Editing a nanobody against an SRPBCC family protein

The target is an SRPBCC family protein from Proteinivoraceae: MPFVETDIIIKGDINEIYPIVKDMESYPKFMDSVKSIKVIERGENSTLTQWKTELKGKPFNWVEKDVFYDEDYKITYELTSGDLKKFEGQWTLTENPEGVKVHLTVDFEFGVPMIASLLNPIAKLIIKQNLDSMLTGIKGEVEK

The binder, a nanobody numbered sequentially along its chain, starts as: EVQLVESGGGLVQAGGSLRLSCVASGITIKGHALAWYRQPPGNERDWVATILNRDTEYADSVKGRFTVSRDNAKNTLYLQMNSLEPEDTATYYCWDVDVNIWGQGTLVTVSS

A model of the two together, with the target as the first chain:
């Protein structure tokens, strides 16, 4: 099962950074590719959101469930997609001497093995690029 | 018209090297996900390598021997193939993932 991970170091206090990572409805304000995020449902420690994004003029839309583990500075997430059997992962924030490390992971799986063997390597790079772009956007928002 | 044209294939002895080129016209490849695939005789097309910006990935069978690179000024994707083995014999295709265009392929034959 393909696995992608990336991280970024953000200068600041973890208790100031984590709320910014958690506030996904604000992402369209500083991430050009994210056009809107709407909360569909709100649980005690979770949200269900509709994401509308555009990459190079093409729409990519999904529904995302996020579960918040605030005491651990951790968010788990799962996306729905017509083409994917699985797309899930987590955000984790930890303190380092250089700042706060924001670590983002995804596990994904195509539902058809032949498609998986051909497309997994392409998908891994595209997904990593998108995750890097999101982390860069958050860093820019925190450090402005 | 959007085109990708591969070149640089040919006959080479095992242990040898070749450099494949894929020249794009009608589009600019900067920022695109680009890949090399190969199709051995009588078999399905297999993934070889992918490049997106500075990030690269390689099939296990070619890791350490092949290097994918790009020259955005020349609008060209490259595949440097070293330590070639007979099982590397295939038609090699480039693919621009962003626009979903394939080249026509270039044949590489590795003799023992």
């Amino acid at each position: 099962m393909p696995f992608v991970e990336t991280d970024i170091i953000i200068k600041g206090d973890i208790n100031e950074i984590y709320p910014i990572v958690k506030d996904m409805e604000s992402y369209p304000k500083f991430m050009d590719s994210v056009k809107s995020i709407k909360v569909i449902e709100r649980g005690e420690n979770s949200t269900l959101t509709q994401w509308k994004t555009e990459l190079k003029g093409k729409p990519f839309n999904w529904v995302e469930k996020d579960v918040f583990y605030d005491e651990d500075y951790k968010i788990t997430y799962e996306l729905t997609s017509g083409d994917l059997k699985k797309f899930e992962g987590q955000w984790t924030l930890t303190e380092n001497p250089e700042g706060v490390k924001v670590h983002l992971t995804v596990d994904f799986e195509f539902g058809v093995p032949m498609i998986a063997s051909l497309l997994n390597p392409i998908a891994k790079l595209i997904i990593k690029q998108n995750l890097d772009s999101m982390l860069t956007g958050i860093k820019g928002e925190v450090e402005k | 018209e959007v085109q990708l044209v591969e070149s640089g294939g040919g006959l080479v002895q095992a242990g040898g090297s070749l450099r494949l080129s894929c020249v794009a016209s009608g589009i600019t490849i900067k920022g695109h996900a680009l890949a090399w695939y190969r199709q051995p005789p009588g078999n399905e097309r297999d993934w070889v390598a992918t490049i997106l910006n500075r990030d690269t990935e390689y099939a296990d069978s070619v890791k350490g021997r092949f290097t994918v690179s790009r020259d955005n000024a020349k609008n060209t994707l490259y595949l440097q193939m070293n330590s070639l083995e007979p099982e590397d014999t295939a038609t090699y295709y480039c693919w621009d993932v962003d626009v979903n265009i394939w080249g026509q392929g270039t044949l590489v034959t590795v003799s023992s």

All structures here are computed models, and the outcomes are predictions drawn from them rather than measurements.

What is the consequence of E57Y for target engagement?

Prediction: Probably weaker engagement. The binder's Glu57, in CDR2, rests against the target's helical Leu125. With tyrosine there, the model finds no reliable placement for the nanobody. The ring may be too bulky, or the acid may be useful near the target's lysines. The starting design remains the current lead.

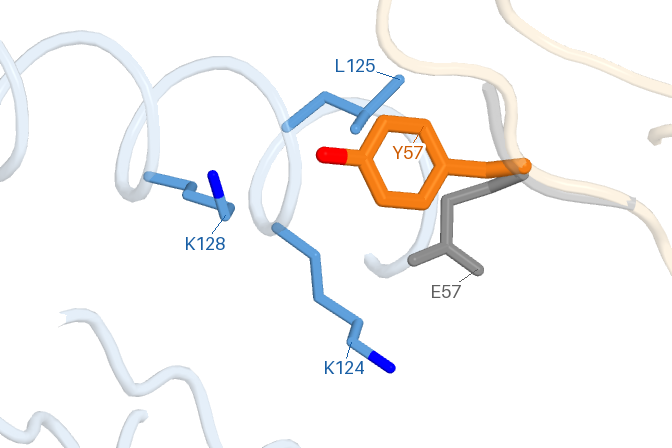
E57Y, overlaid on the earlier pose, near target Lys124, Leu125 and Lys128, with the old side chain gray, the new one orange and target residues blue. Dashes in these pictures mark polar contacts in a single prediction; the discussion ignores those that don't recur across predictions.

If we swap in D55Y, does the binder hold onto the target any differently?

Prediction: Yes, it holds on better. Asp55, in CDR2, forms a salt bridge with the target's Lys128 but sits close to the like-charged Asp132. Tyrosine lies along Leu125, Lys128, Gln129 and Asp132 and hydrogen-bonds to the last, while the binder's Arg54 gains a salt bridge to that same aspartate. Broader packing and relief from repulsion seem to outweigh the lost charge pair. This becomes the current lead.

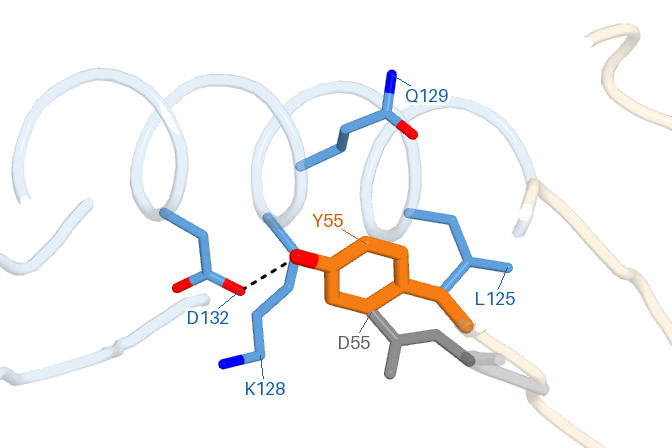
D55Y with target Leu125, Lys128, Gln129 and Asp132.

Does L52I weaken or strengthen binding?

Prediction: Weakens. Leu52, also in CDR2, nestles against the target's Leu125, Ile126 and Gln129. Isoleucine keeps the hydrophobic partners but misses Gln129. The binder's Arg54 also loses its salt bridge, and Tyr55 its contact with Lys128. Branching closer to the backbone may unsettle the loop. Leucine stays.

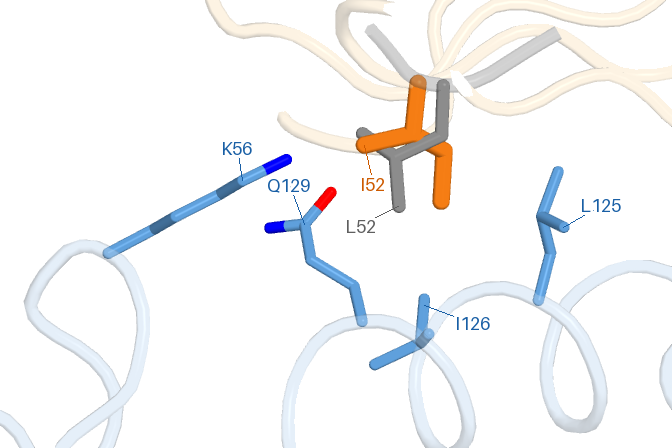
L52I with target Lys56, Leu125, Ile126 and Gln129.

What does D98N mean for target engagement?

Prediction: Probably much weaker engagement. Asp98, in CDR3, lies against Lys56 in a target loop and forms a salt bridge with it. Asparagine has nearly the same shape without the charge, and the variant has no dependable modelled pose, which suggests that the charge matters. The edit is dropped.

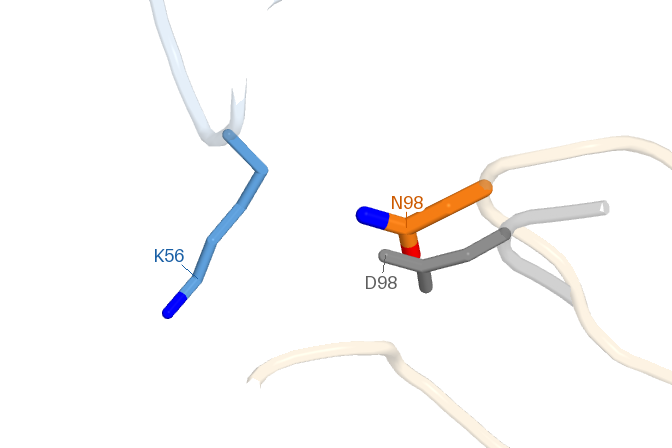
D98N with target Lys56.

With A35D/R54Y, does the binder hold on any differently?

Prediction: Yes, it loses much of its hold. Ala35, in CDR1, only grazes the target's Ile122, while Arg54 pairs with Asp132. The variant cannot be placed with confidence. An acid beside a hydrophobic residue could be costly, as could removing the salt bridge, but this trial cannot separate the two. Neither edit is kept.

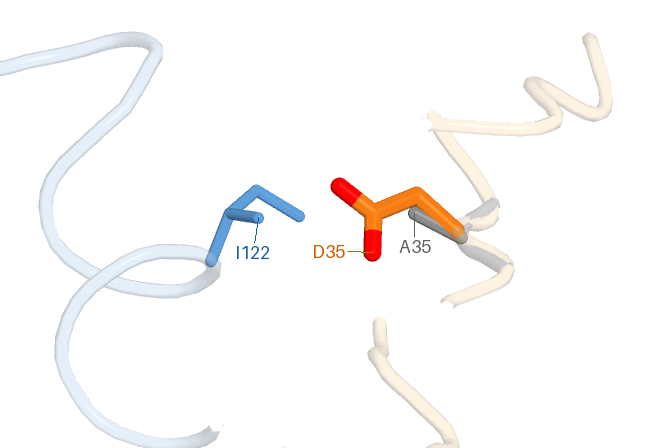
A35D, overlaid on the earlier pose, with target Ile122.

Does L52S strengthen or weaken binding?

Prediction: Weakens, by a wide margin. Serine is too small and polar to cover the target's Leu125, Ile126 and Gln129 as leucine does, and no convincing pose emerges. Taken with the isoleucine trial, this suggests that the site needs both hydrophobic bulk and a particular shape. The current lead stands.

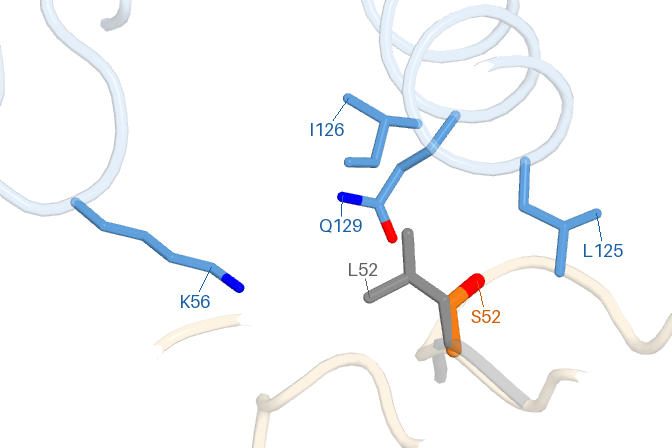
L52S, overlaid on the earlier pose, with target Lys56, Leu125, Ile126 and Gln129.

What is the consequence of Y55K for engagement?

Prediction: Probably far weaker engagement. The tyrosine spans the target helix from Leu125 to Asp132, whereas the lysine variant has no trustworthy placement. Although lysine could in principle pair with Asp132, it lacks the flat ring and would bring a positive charge near the target's Lys128. Tyrosine is retained.

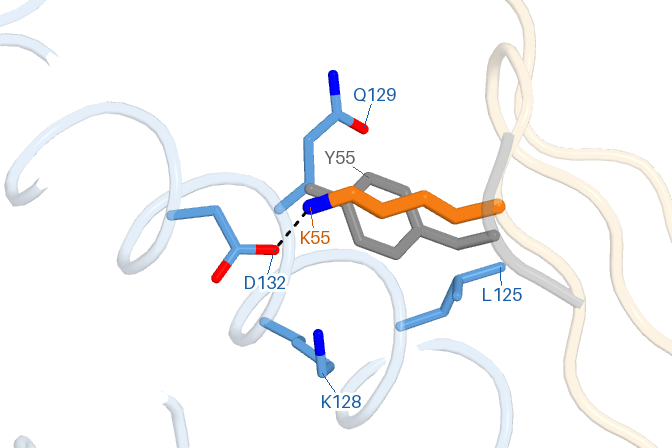
Y55K with target Leu125, Lys128, Gln129 and Asp132.

If we swap in K30R/E57D, does the hold change?

Prediction: Yes, it holds on better. Position 30, in CDR1, has no consistent target contact as either lysine or arginine. Asp57 touches the target's Leu125 just as Glu57 does, and the binder's Arg54 loses its salt bridge in this model. These contacts do not explain the gain, and neither edit can be credited alone. Both enter the current lead.

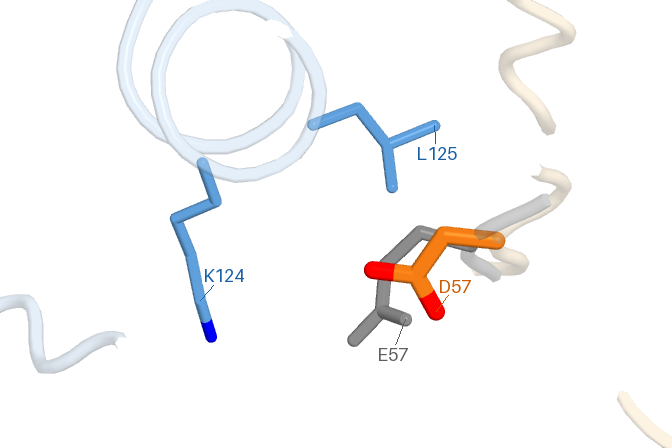
E57D with target Lys124 and Leu125.

Does D57I weaken or strengthen binding?

Prediction: Weakens, sharply. Asp57 touches the target's Leu125, so a hydrophobic replacement might seem a natural match, yet isoleucine leaves the pose uncertain. As with tyrosine, the acid is gone, and it may be favored because the target's Lys124 is nearby, though no salt bridge is seen. Aspartate stays.

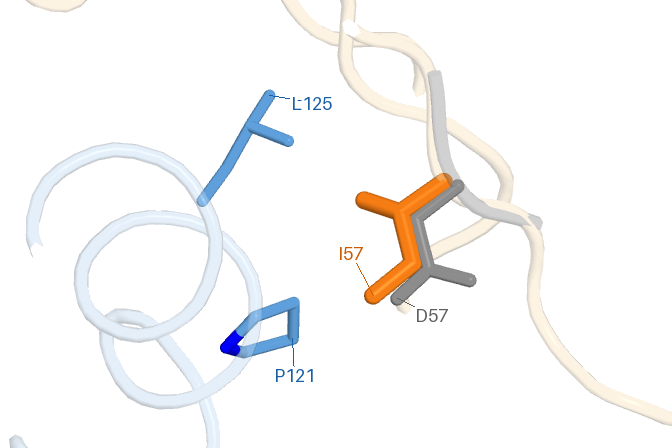
D57I with target Pro121 and Leu125.

What does A33Q do to target engagement?

Prediction: Probably stronger engagement. Ala33, in CDR1, only brushes the target's Lys56. The longer glutamine reaches Ile122, resting against it and hydrogen-bonding to its backbone, while the binder's Thr50 gives up its own contact with Ile122. Adding a polar anchor along with packing plausibly accounts for the gain. The edit joins the current lead.

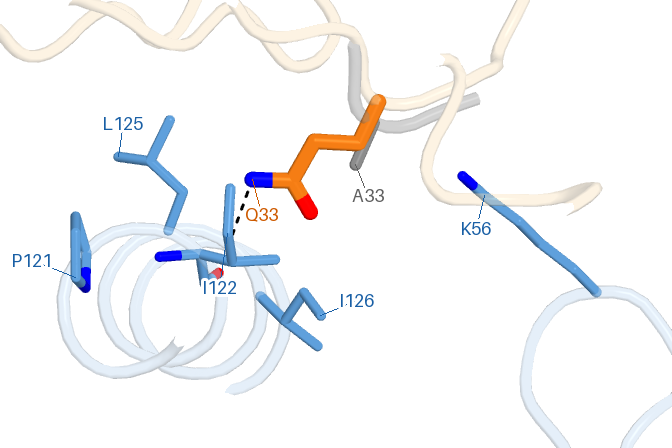
A33Q with target Lys56, Pro121, Ile122, Leu125 and Ile126.

If we swap D98N into this updated design, does it hold on any differently?

Prediction: Yes, it loses hold. This time a pose is available to inspect. Asn98 makes only glancing contact with the target's Lys56, the salt bridge is gone, and the binder's Gly31 loses its backbone hydrogen bond to that lysine. The aspartate may therefore hold Lys56 in place for CDR1 as well. It is kept.

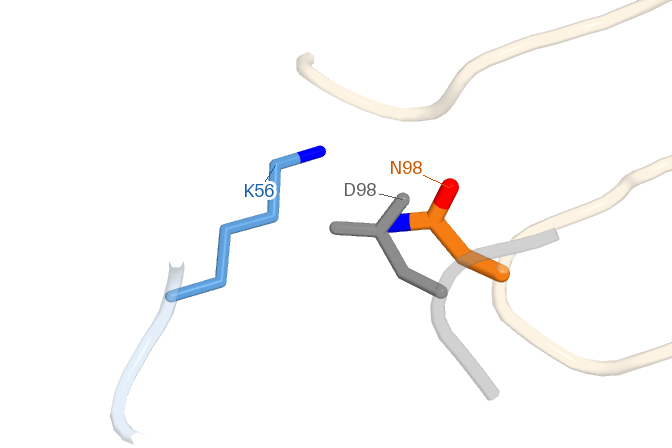
D98N with target Lys56.

Does Y55W strengthen or weaken binding?

Prediction: Weakens, greatly. Tryptophan preserves the contacts with the target's Lys128, Gln129 and Asp132, including the hydrogen bond, but no longer meets Leu125. The larger ring may sit poorly on the helix, although the contacts alone do not explain so large a drop. The current lead is unchanged.

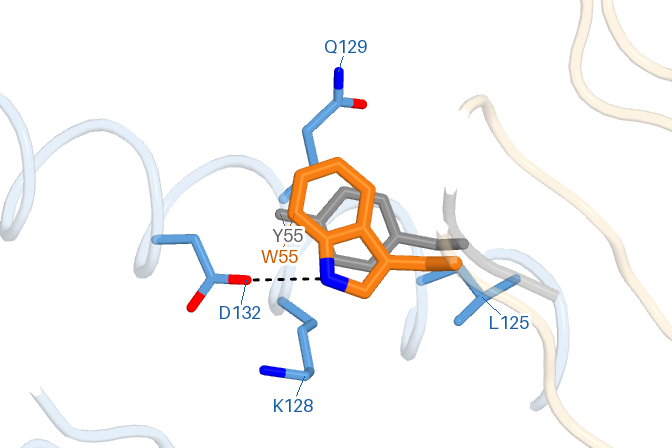
Y55W with target Leu125, Lys128, Gln129 and Asp132.

What is the consequence of Y55T for engagement?

Prediction: Probably weaker engagement. Threonine keeps the target's Leu125 but loses Lys128, Gln129 and Asp132, presumably for lack of reach. The binder's Asp57 also slips off Leu125. A new backbone hydrogen bond between its Asp98 and the target's Lys58 apparently does not compensate, and the edit is set aside.

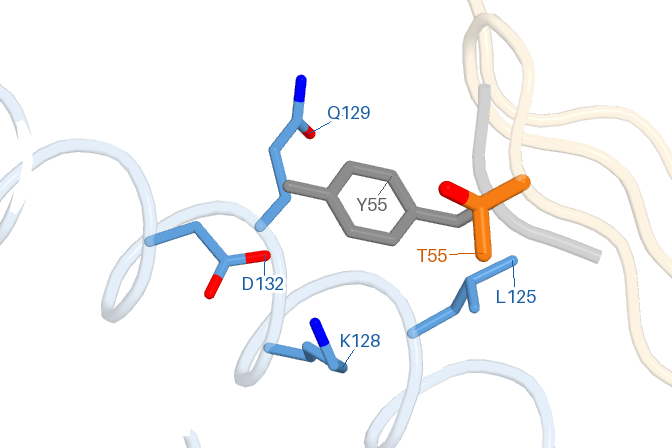
Y55T with target Leu125, Lys128, Gln129 and Asp132.

With G31D, does the binder hold on any differently?

Prediction: Not really; about the same as before. Gly31, in CDR1, hydrogen-bonds to the target's Lys56 through the backbone, and aspartate does likewise. The added side chain finds no partner, which would explain the lack of change. The current lead keeps glycine.

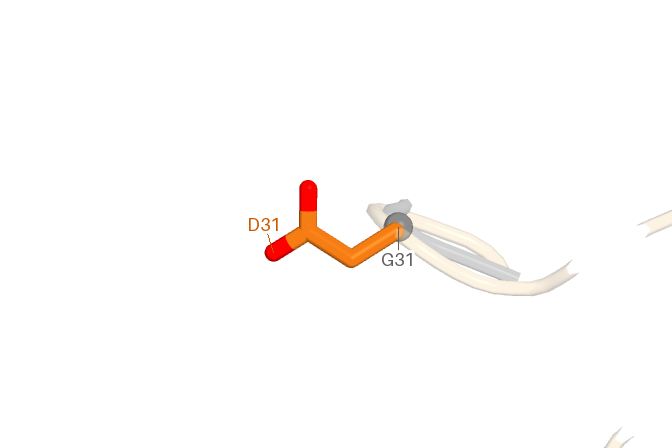
G31D, with no target residue close enough to be drawn.

Does Y55N weaken or strengthen binding?

Prediction: Weakens. Asparagine can donate a hydrogen bond, as tyrosine does, but here it makes none to the target's Asp132 and only skims Leu125. The binder's Asp57 again loses Leu125. Polarity without the ring's length and surface seems insufficient, so tyrosine stays.

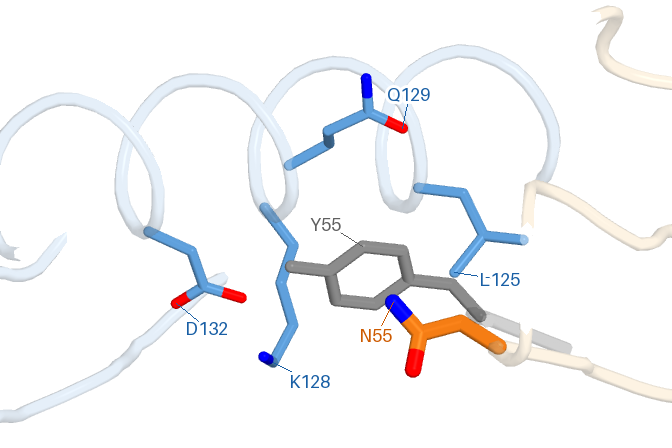
Y55N with target Leu125, Lys128, Gln129 and Asp132.

What does D57Y mean for target engagement?

Prediction: Probably much weaker engagement. Replacing the small acid beside the target's Leu125 with a large ring leaves the model unable to settle on a pose, echoing E57Y. Of the residues tried here, the acids are accommodated and the uncharged hydrophobic ones are not, whether because of charge or shape. Asp57 remains.

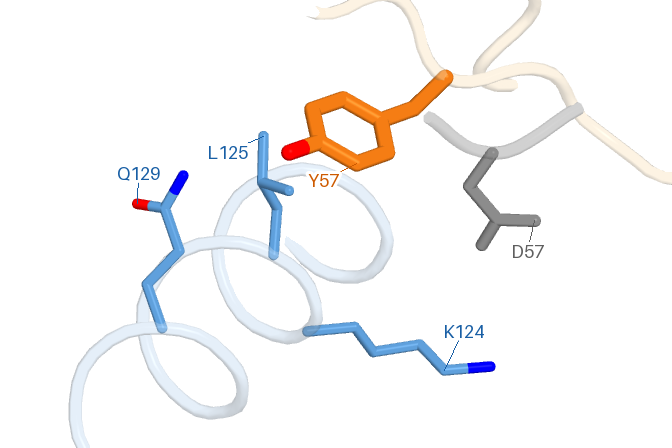
D57Y with target Lys124, Leu125 and Gln129.

If we swap in N53L/R54N, does the hold change?

Prediction: Yes, it loses a great deal of hold. In the current lead's CDR2, Asn53 hydrogen-bonds to the target's Gln129, and Arg54 once more forms its salt bridge with Asp132. Leucine's side chain cannot hydrogen-bond, asparagine has no charge, and the variant lacks a reliable pose. Either loss could be responsible, and both edits are discarded.

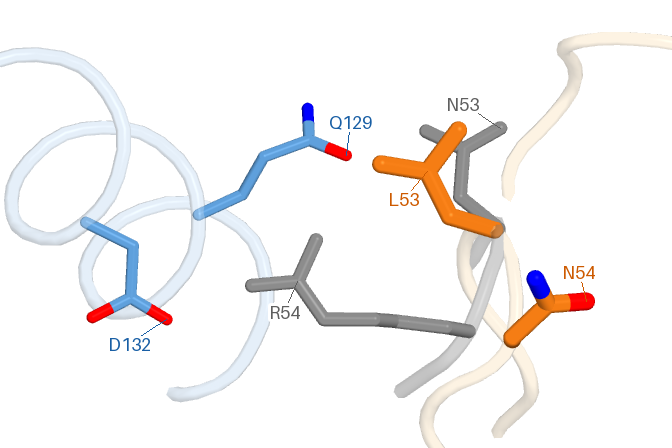
N53L/R54N, overlaid on the earlier pose, with target Gln129 and Asp132.

Does Y55I strengthen or weaken binding?

Prediction: Weakens. Isoleucine retains the hydrophobic contact with the target's Leu125 but gives up Lys128, Gln129 and the hydrogen bond to Asp132. As with threonine, covering only one end of this stretch of helix appears not to be enough. Tyrosine is kept.

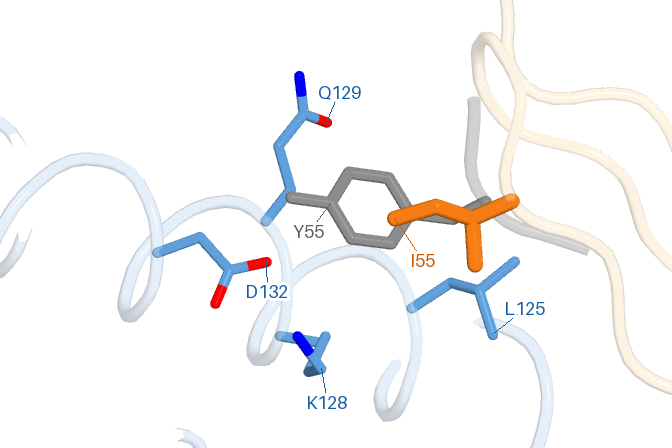
Y55I with target Leu125, Lys128, Gln129 and Asp132.

The best design overall carries K30R/A33Q/D55Y/E57D. It is predicted to bind far better than the starting design, with moderate confidence in the modelled interface.

Its sequence is: EVQLVESGGGLVQAGGSLRLSCVASGITIRGHQLAWYRQPPGNERDWVATILNRYTDYADSVKGRFTVSRDNAKNTLYLQMNSLEPEDTATYYCWDVDVNIWGQGTLVTVSS

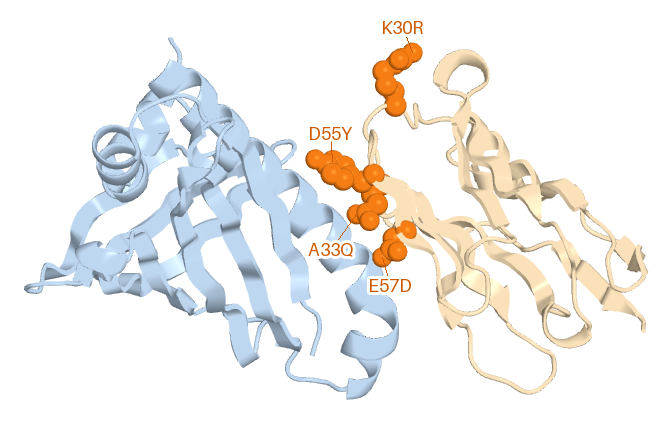
The final complex, with the target pale blue, the binder pale orange and the side chains that differ from the start as orange spheres.

What does this target want from a binder?

The predictions favor covering the helical surface from the target's Leu118 to Asp132, with hydrophobic side chains in the middle and polar partners at the edges. The binder's Tyr37, Trp47, Thr50, Trp95 and Val97 cover Leu118, Leu119, Pro121, Ile122 and Leu125 between them, though none was varied. Leucine is preferred at binder position 52, and glutamine at 33 adds a hydrogen bond to the backbone of the target's Ile122. Tyrosine fares best at 55, apparently because it both reaches Leu125 and bonds to Asp132.

The models also favor an acid at binder position 57 and aspartate at 98, the latter paired with the target's Lys56. Asn53 and Arg54 supply polar partners for Gln129 and Asp132, though they were changed only in paired edits. Position 31 accepts glycine or aspartate. The edits predicted to be worth avoiding are neutralizing 98, shrinking or rebranching 52, putting tyrosine or isoleucine at 57, and replacing Tyr55 with something shorter, bulkier or positively charged.